The target is an anti-sigma factor antagonist from Streptomyces.

Target sequence: MTGNRPDPEGHTELDVRTGRPTPDSRLITVSGELDRGTRDRFDRVARAVLAERPATVLVELSGTGFIDSSGLTSLINAYRTALQTGVRLALVAPSEPVARILALTGIDQVIDSYPTSGAALHA

Starting minibinder: MSLREVFIEFEKILKEFLENPEVTLEEFKEKADKLNEERPKFDPENQKKAKRKYRDVYVLGDFANDNPEIKEIMAEELQRQIEELERQ

This is the structural model for those sequences.
């Protein structure tokens, strides 16, 4: 890590909450910075939710202001787990900075993204 | 050098790393650091955008380095974005 380079580790805590918008779905709401220092909280929650094998898991990212390469890997790992277990995983309302990174990585061509939970549930 | 041109240059530096296996992650970061040091200082709003782009290319380079299978997809997306910026 250099003094003039971007800090690859986040310094903001991550809040990860869960909900059940329909009997067959789970919502994971992620707020803060999803990075090397915070990804374990997301990974733990995602693992628990995916283990329930709901029909759909939504990851809501409107409150996520930053994502680094470790955080992107966490999202991809959650998506791969969902595919392997028959769970549909989609993103909801990624913030402008996160949407930019998802587009540049091509992840938005792999994981479906919707502007609202309702849109995602009716897709 | 305008903000748009700074963005194009950062994206070209990243695209070079993605497409040329002889360019190491360290060499990519050195080129990005040099651009960030040599670019103009902008008004506060545009300075924030330039700093964010610099941080973004670091994130993308690290991600691609750890996930080399996605480099081709990323390079295609960057090419599209470079072309769009050049049309503006």
């Amino acid at each position: 890590m250099t003094g003039n380079r971007p800090d690859p580790e986040g310094h903001t805590e991550l809040d990860v909450r869960t909900g059940r918008p329909t009997p067959d779905s789970r919502l994971i709401t992620v707020s803060g910075e999803l990075d090397r220092g915070t990804r374990d909280r997301f990974d733990r929650v995602a693992r628990a939710v995916l283990a329930e094998r709901p029909a759909t898991v939504l990851v809501e990212l409107s409150g996520t202001g930053f994502i680094d390469s470790s955080g992107l890997t966490s999202l991809i790992n959650a998506y791969r787990t969902a595919l392997q277990t028959g769970v549909r995983l989609a993103l909801v309302a990624p913030s402008e900075p996160v949407a930019r990174i998802l587009a540049l990585t091509g992840i938005d061509q792999v994981i479906d993204s919707y502007p609202t939970s309702g849109a995602a549930l009716h897709a | 050098m305008s903000l748009r041109e700074v963005f194009i240059e950062f994206e070209k530096i990243l695209k070079e790393f993605l497409e040329n296996p002889e360019v190491t992650l360290e060499e990519f970061k050195e080129k990005a650091d040099k651009l960030n040091e040599e670019r103009p200082k902008f008004d506060p709003e545009n300075q924030k955008k330039a700093k964010r782009k610099y941080r973004d290319v670091y994130v993308l380079g690290d991600f691609a380095n750890d996930n080399p299978e996605i480099k081709e997809i990323m390079a295609e997306e960057l090419q599209r974005q470079i072309e769009e910026l050049e049309r503006q």

All the structures and binding outcomes here come from computation, and none has been measured.

The first round makes D56I in the binder's third helix. The starting design cannot be placed reliably on the target, so Asp56 has no contacts to describe. Predicted affinity improves with D56I, and this variant becomes the parent, the design on which further mutations are made. Ile56 rests against the target's Phe66 and Ile101. Those greasy side chains probably prefer a branched hydrocarbon to a short carboxylate, which is costly to strip of water.

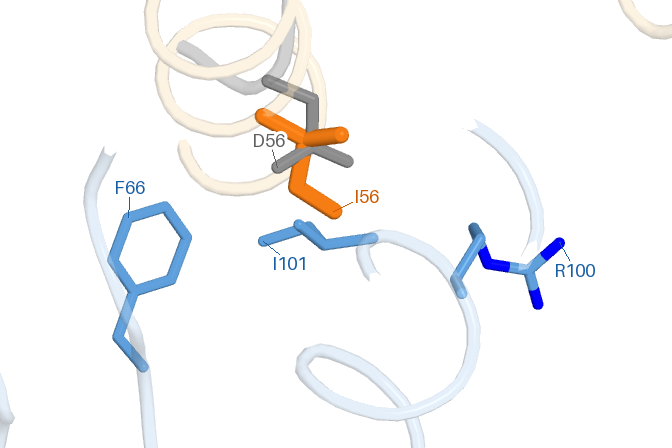
D56I beside target Phe66, Arg100 and Ile101, with the old side chain in gray, the new one in orange and the target's residues in blue. Each close-up shows one of several predicted models, with close polar atoms joined by dashes; the description keeps to bonds found in a majority of the models.

Next comes K51F/R55E/I70V. In helix 3, Lys51 has no consistent partner, while Arg55 forms a salt bridge with target Glu33 and lies against target Phe66; Ile70, in helix 4, grazes target Thr105. The variant's affinity, as modelled, appears far lower than the parent's. No dependable binding arrangement emerges. Putting a negative charge opposite Glu33 is the obvious suspect, although the three mutations cannot be separated here.

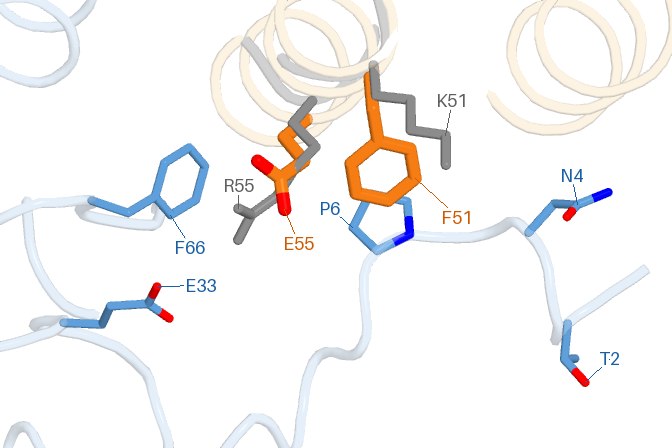
R55E and K51F, with target residues including Pro6, Glu33 and Phe66.

R55N/V59S/F63L changes a stripe along helix 3. Besides the Arg55 contacts, it involves Val59, which touches target Phe66, Asp68 and Ile101, and Phe63, which sits among target Ser69, Leu72, Ile76, Thr105 and Ile107. If we introduce these mutations, we see much looser predicted binding. The binder no longer has a well-defined position. Each replacement is smaller than the original, so lost packing and a lost charge pair could both contribute.

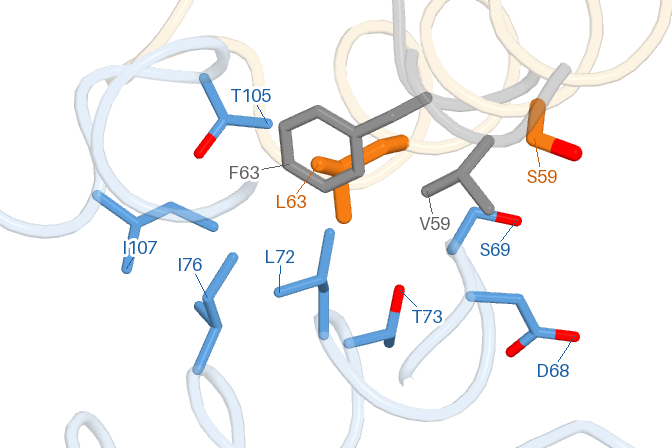
F63L and V59S, with target residues including Asp68, Leu72, Ile76 and Ile107.

E77R moves to helix 4, where the binder's Glu77 leans on target Leu104. For this variant the computed strength of binding grows a great deal, and the parent now carries D56I/E77R. Arg77 keeps the Leu104 contact, donates a hydrogen bond to the backbone of target Ala103 and pairs with target Asp108. The likely explanation is that a negative charge near Asp108 has given way to a positive one, on a side chain long enough to reach both acid and backbone.

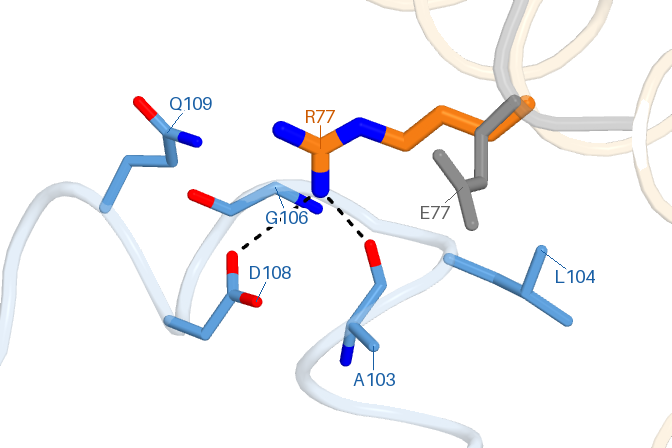
E77R, with target Ala103, Leu104, Gly106, Asp108 and Gln109.

F63R puts an arginine in place of the helix 3 ring that lies among target Leu72, Ile76, Ile107 and their neighbours. The predicted outcome is a severely destabilized complex. The variant has no trustworthy placement from which to read contacts. Presumably this largely nonpolar patch cannot compensate a charged group for the water it would give up.

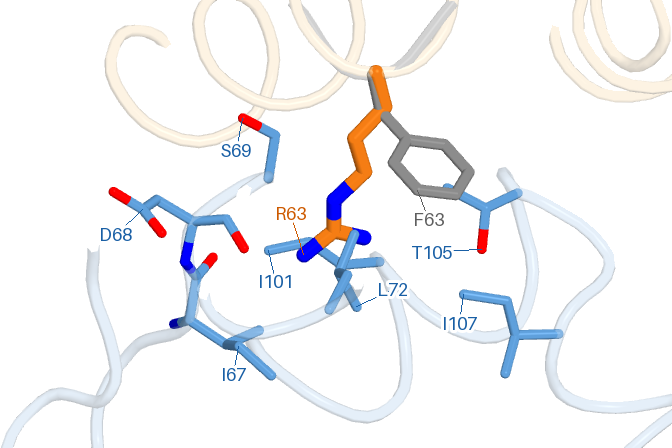
F63R laid onto the parent's pose, with target residues including Leu72, Ile101, Thr105 and Ile107.

Y54V/R55V/M74W combines a change at Arg55, the partner of target Glu33 and Phe66, with two at the margins. The binder's Tyr54 brushes target Asn4 and Arg5, and its Met74, in helix 4, just reaches target Leu104 and Thr105. What these mutations do to modelled binding is weaken it sharply. The complex becomes ill defined. Valine cannot make the salt bridge, which may be explanation enough, but removing the tyrosine or adding a bulky tryptophan could also matter.

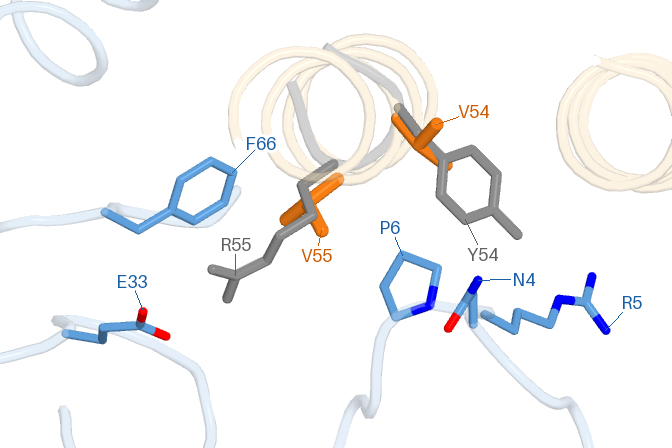
R55V and Y54V superimposed on the parent's pose, with target Asn4, Arg5, Pro6, Glu33 and Phe66.

The next round is E26V/F63R/R77M. Glu26, in helix 2, makes no lasting contact; Phe63 occupies the nonpolar patch, and Arg77 engages target Ala103, Leu104 and Asp108. Predicted affinity is badly compromised. Again the binder finds no convincing position. F63R was already very damaging alone, and methionine cannot reproduce the polar contacts of Arg77, so we learn little about position 26.

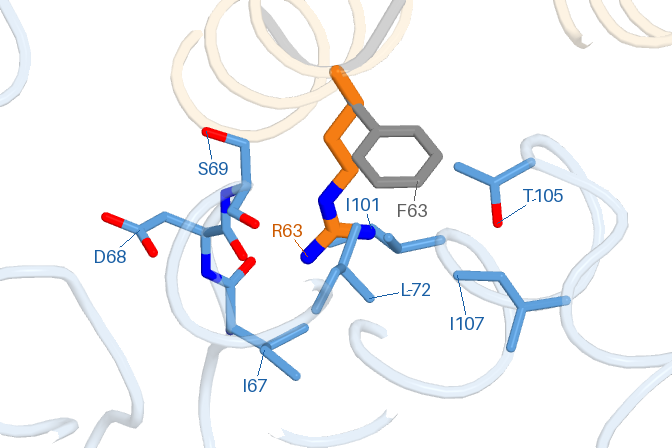
F63R from the triple variant, laid onto the parent's pose near target Ser69, Leu72, Thr105 and Ile107.

R55M changes only the arginine that pairs with target Glu33 and lies on target Phe66. Its computed affinity seems far below the parent's. Met55 still touches Phe66, but the salt bridge is gone, and the binder's Ile56 loses its own contact with that ring. This isolates position 55 and suggests that a long nonpolar side chain is not enough: the charge pair may also hold this part of the helix in place.

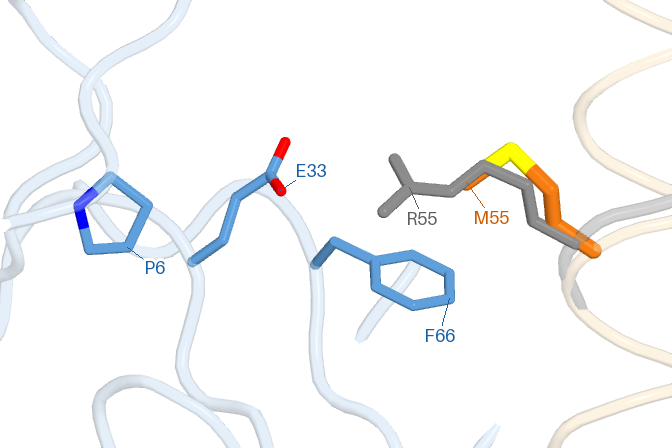
R55M, with target Pro6, Glu33 and Phe66.

F63Y adds a hydroxyl to the ring surrounded by target Ser69, Leu72, Ile76, Thr105 and Ile107. If we make this mutation, predicted binding holds about steady, and the parent keeps Phe63. Tyr63 retains those contacts except for Ser69. The patch apparently accepts either aromatic ring, with no evident reward for the hydroxyl.

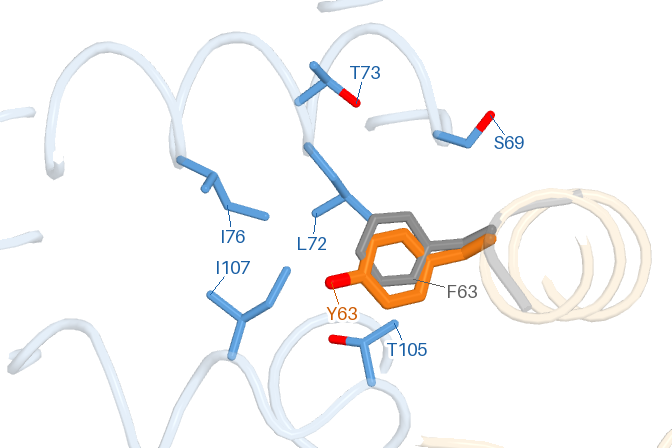
F63Y, with target residues including Ser69, Leu72, Ile76 and Ile107.

D33G removes a helix 2 side chain that forms a salt bridge with target Arg5. The modelled strength of binding persists at about the same level, and the mutation is not carried forward. Gly33 has no regular contact with the target. A charge pair close to the target's N terminus may be too mobile or exposed to contribute much.

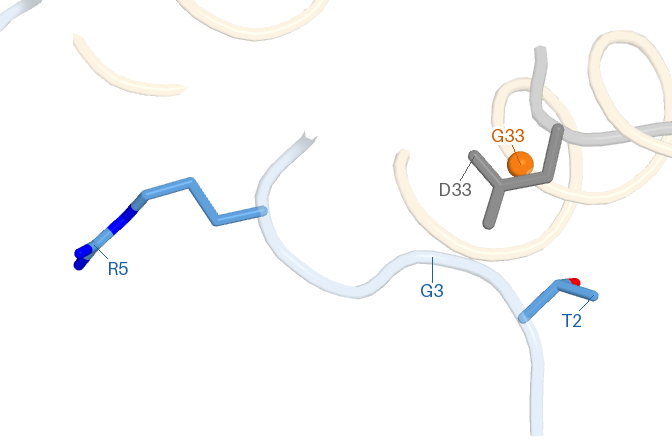
D33G, with target Thr2, Gly3 and Arg5.

L60F returns to helix 3, where Leu60 sits against target Leu104. The computed result is a much less stable complex. With no reliable structure for the variant, I can only infer that the larger, more rigid ring does not fit the space that leucine occupies.

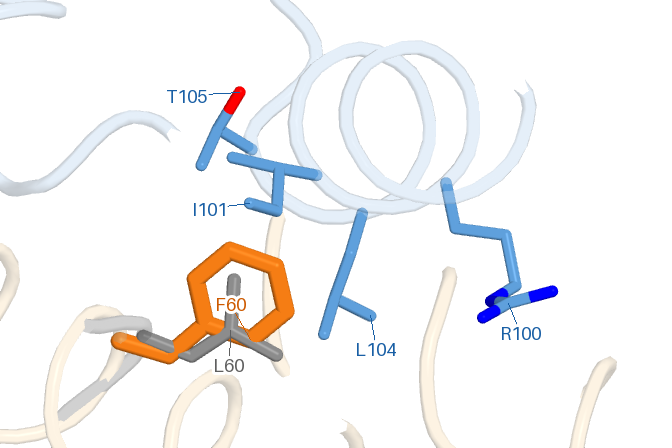
L60F, with target Arg100, Ile101, Leu104 and Thr105.

I70A shortens the helix 4 residue that grazes target Thr105. Its predicted effect is to strengthen binding, and it joins D56I/E77R in the parent. Ala70 still makes only a glancing contact with Thr105, and the binder's Phe63 no longer touches target Ser69. The contacts do not explain the gain, though a smaller residue might let the helices settle differently.

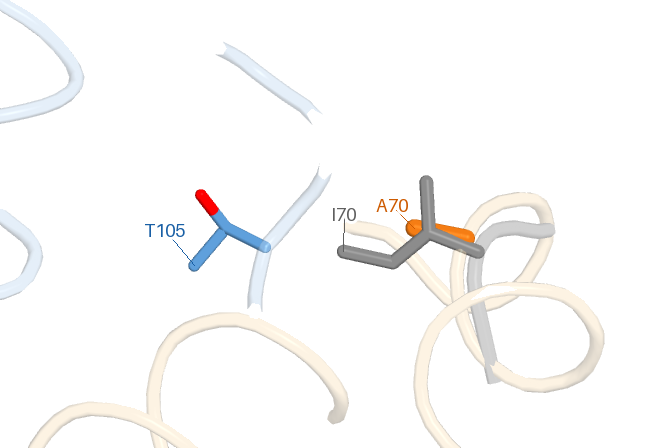
I70A, with target Thr105.

R55M is now tried on this parent, in which Arg55 contacts target Pro6 as well as Phe66 and Glu33. Expected affinity is heavily compromised. Met55 keeps Pro6 and Phe66 but cannot pair with Glu33. Elsewhere, the binder's Arg52 loses a salt bridge to target Glu96, its Ile56 comes off Phe66, and its Gln81 comes off target Leu104. The same penalty in two backgrounds argues that the arginine helps seat the wider interface.

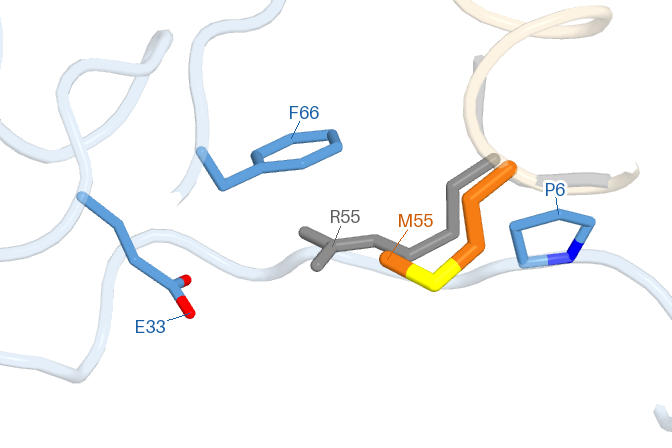
R55M in the Ala70 background, with target Pro6, Glu33 and Phe66.

R77K exchanges one positive side chain for another where Arg77 bonds to the backbone of target Ala103 and pairs with target Asp108. The variant's predicted affinity looks much the same as the parent's, so Arg77 stays. Lys77 keeps the backbone hydrogen bond and lies along target Ala103 and Leu104, but has no Asp108 salt bridge, and the binder's Gln81 loses a hydrogen bond to target Arg100. The bridge itself therefore seems dispensable, perhaps because the packing compensates; a positive hydrogen-bond donor may be what counts.

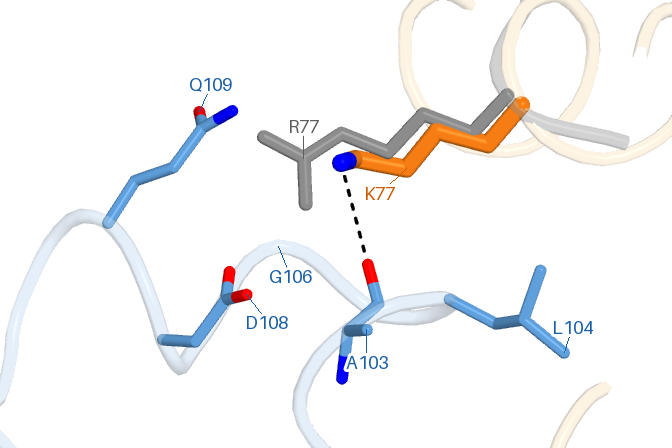
R77K, with target residues including Ala103, Leu104 and Asp108.

E11F/I56E/N67Y alters three parts of the binder. Glu11 in helix 1 and Asn67 in the loop after helix 3 have no persistent target contacts, while Ile56 rests on target Phe66 and Ile101. If we introduce all three, we see tighter predicted binding, and the variant becomes the parent. Glu56 lies along target Arg100 and forms a salt bridge with it, Tyr67 hydrogen-bonds to target Thr73 and covers target Ile76, and Phe11 just brushes Arg100. Meanwhile the binder's Lys53 comes near the like charge of Arg100, and its Arg52 loses target Glu96 and Pro97.

Glu56 and Tyr67 are both plausible contributors, but neither is tested alone. Position 56 is acidic again, even though replacing Asp56 helped earlier. Glutamate's extra reach may let it engage Arg100, or the other mutations may be paying for the loss of isoleucine.

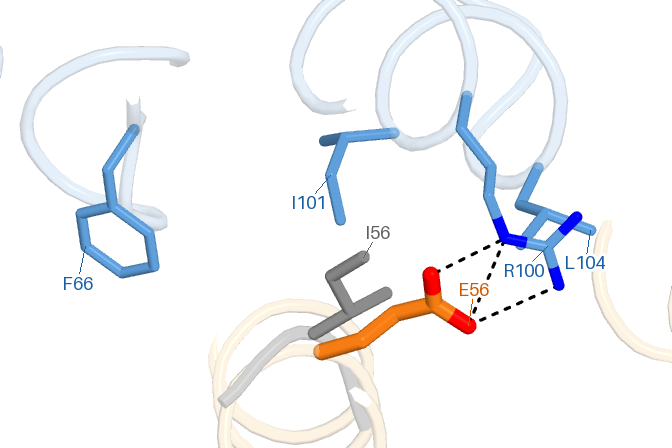
I56E, with target Phe66, Arg100, Ile101 and Leu104.

F11L/R55K/L60H changes Phe11, at the edge of target Arg100; Arg55, on target Glu33 and Phe66; and Leu60, against target Ile101 and Leu104. For this variant the computed strength of binding shrinks greatly, and the parent stands. Leu11 loses touch with the target, yet Lys55 keeps the arginine's partners and adds target Pro6, and His60 keeps the leucine's. Among other shifts, the binder's Arg52 approaches the positive Arg100, and its Gln81 loses the hydrogen bond to that residue. The contacts do not readily explain so large a drop. A polar histidine between nonpolar residues is a plausible cost, but lysine may also be a poor substitute at 55.

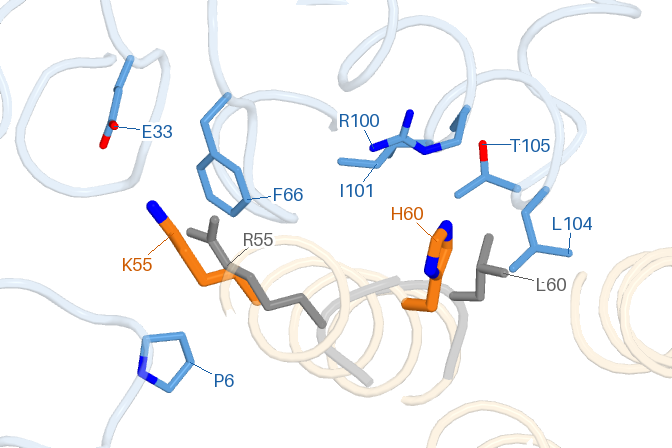
R55K and L60H, with target residues including Glu33, Phe66, Ile101 and Leu104.

The best design of the series carries E11F/D56E/N67Y/I70A/E77R relative to the start. It is predicted to bind far better, with a confidently modelled interface.

Final sequence: MSLREVFIEFFKILKEFLENPEVTLEEFKEKADKLNEERPKFDPENQKKAKRKYREVYVLGDFANDYPEAKEIMAERLQRQIEELERQ

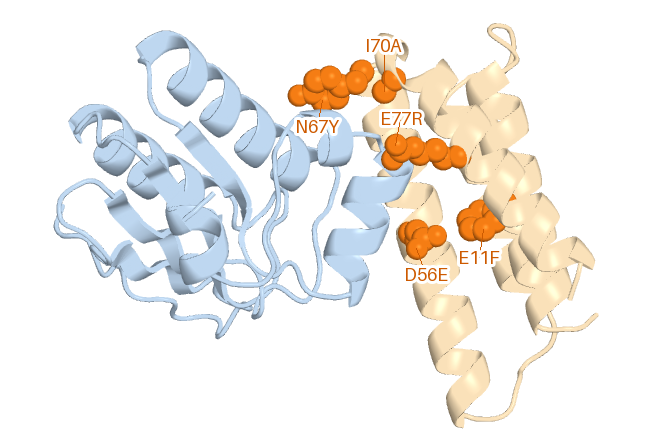
The whole final complex, with the target in pale blue, the binder in pale orange and the side chains that differ from the start as orange spheres.

The predictions favor a binder that lays nonpolar residues of helix 3 across the target and flanks them with matched charges. Binder position 63 wants an aromatic ring, phenylalanine or tyrosine, against target Leu72, Ile76, Thr105 and Ile107. The binder's Val59 and Leu60 supply modest aliphatic side chains over target Phe66, Ile101 and Leu104, although Val59 is never varied alone. On one flank, arginine is favored at 55, facing target Glu33. On the other, arginine or lysine at 77 bonds to the backbone of target Ala103, near Asp108.

Around that core, alanine is preferred to isoleucine at binder position 70. Position 56 can use isoleucine against target Phe66 and Ile101, or glutamate against target Arg100, the latter seen only together with the binder's Phe11 and Tyr67. The predictions argue against removing the positive charge at 55, putting arginine at 63, restoring glutamate at 77, or placing phenylalanine, and possibly histidine, at 60.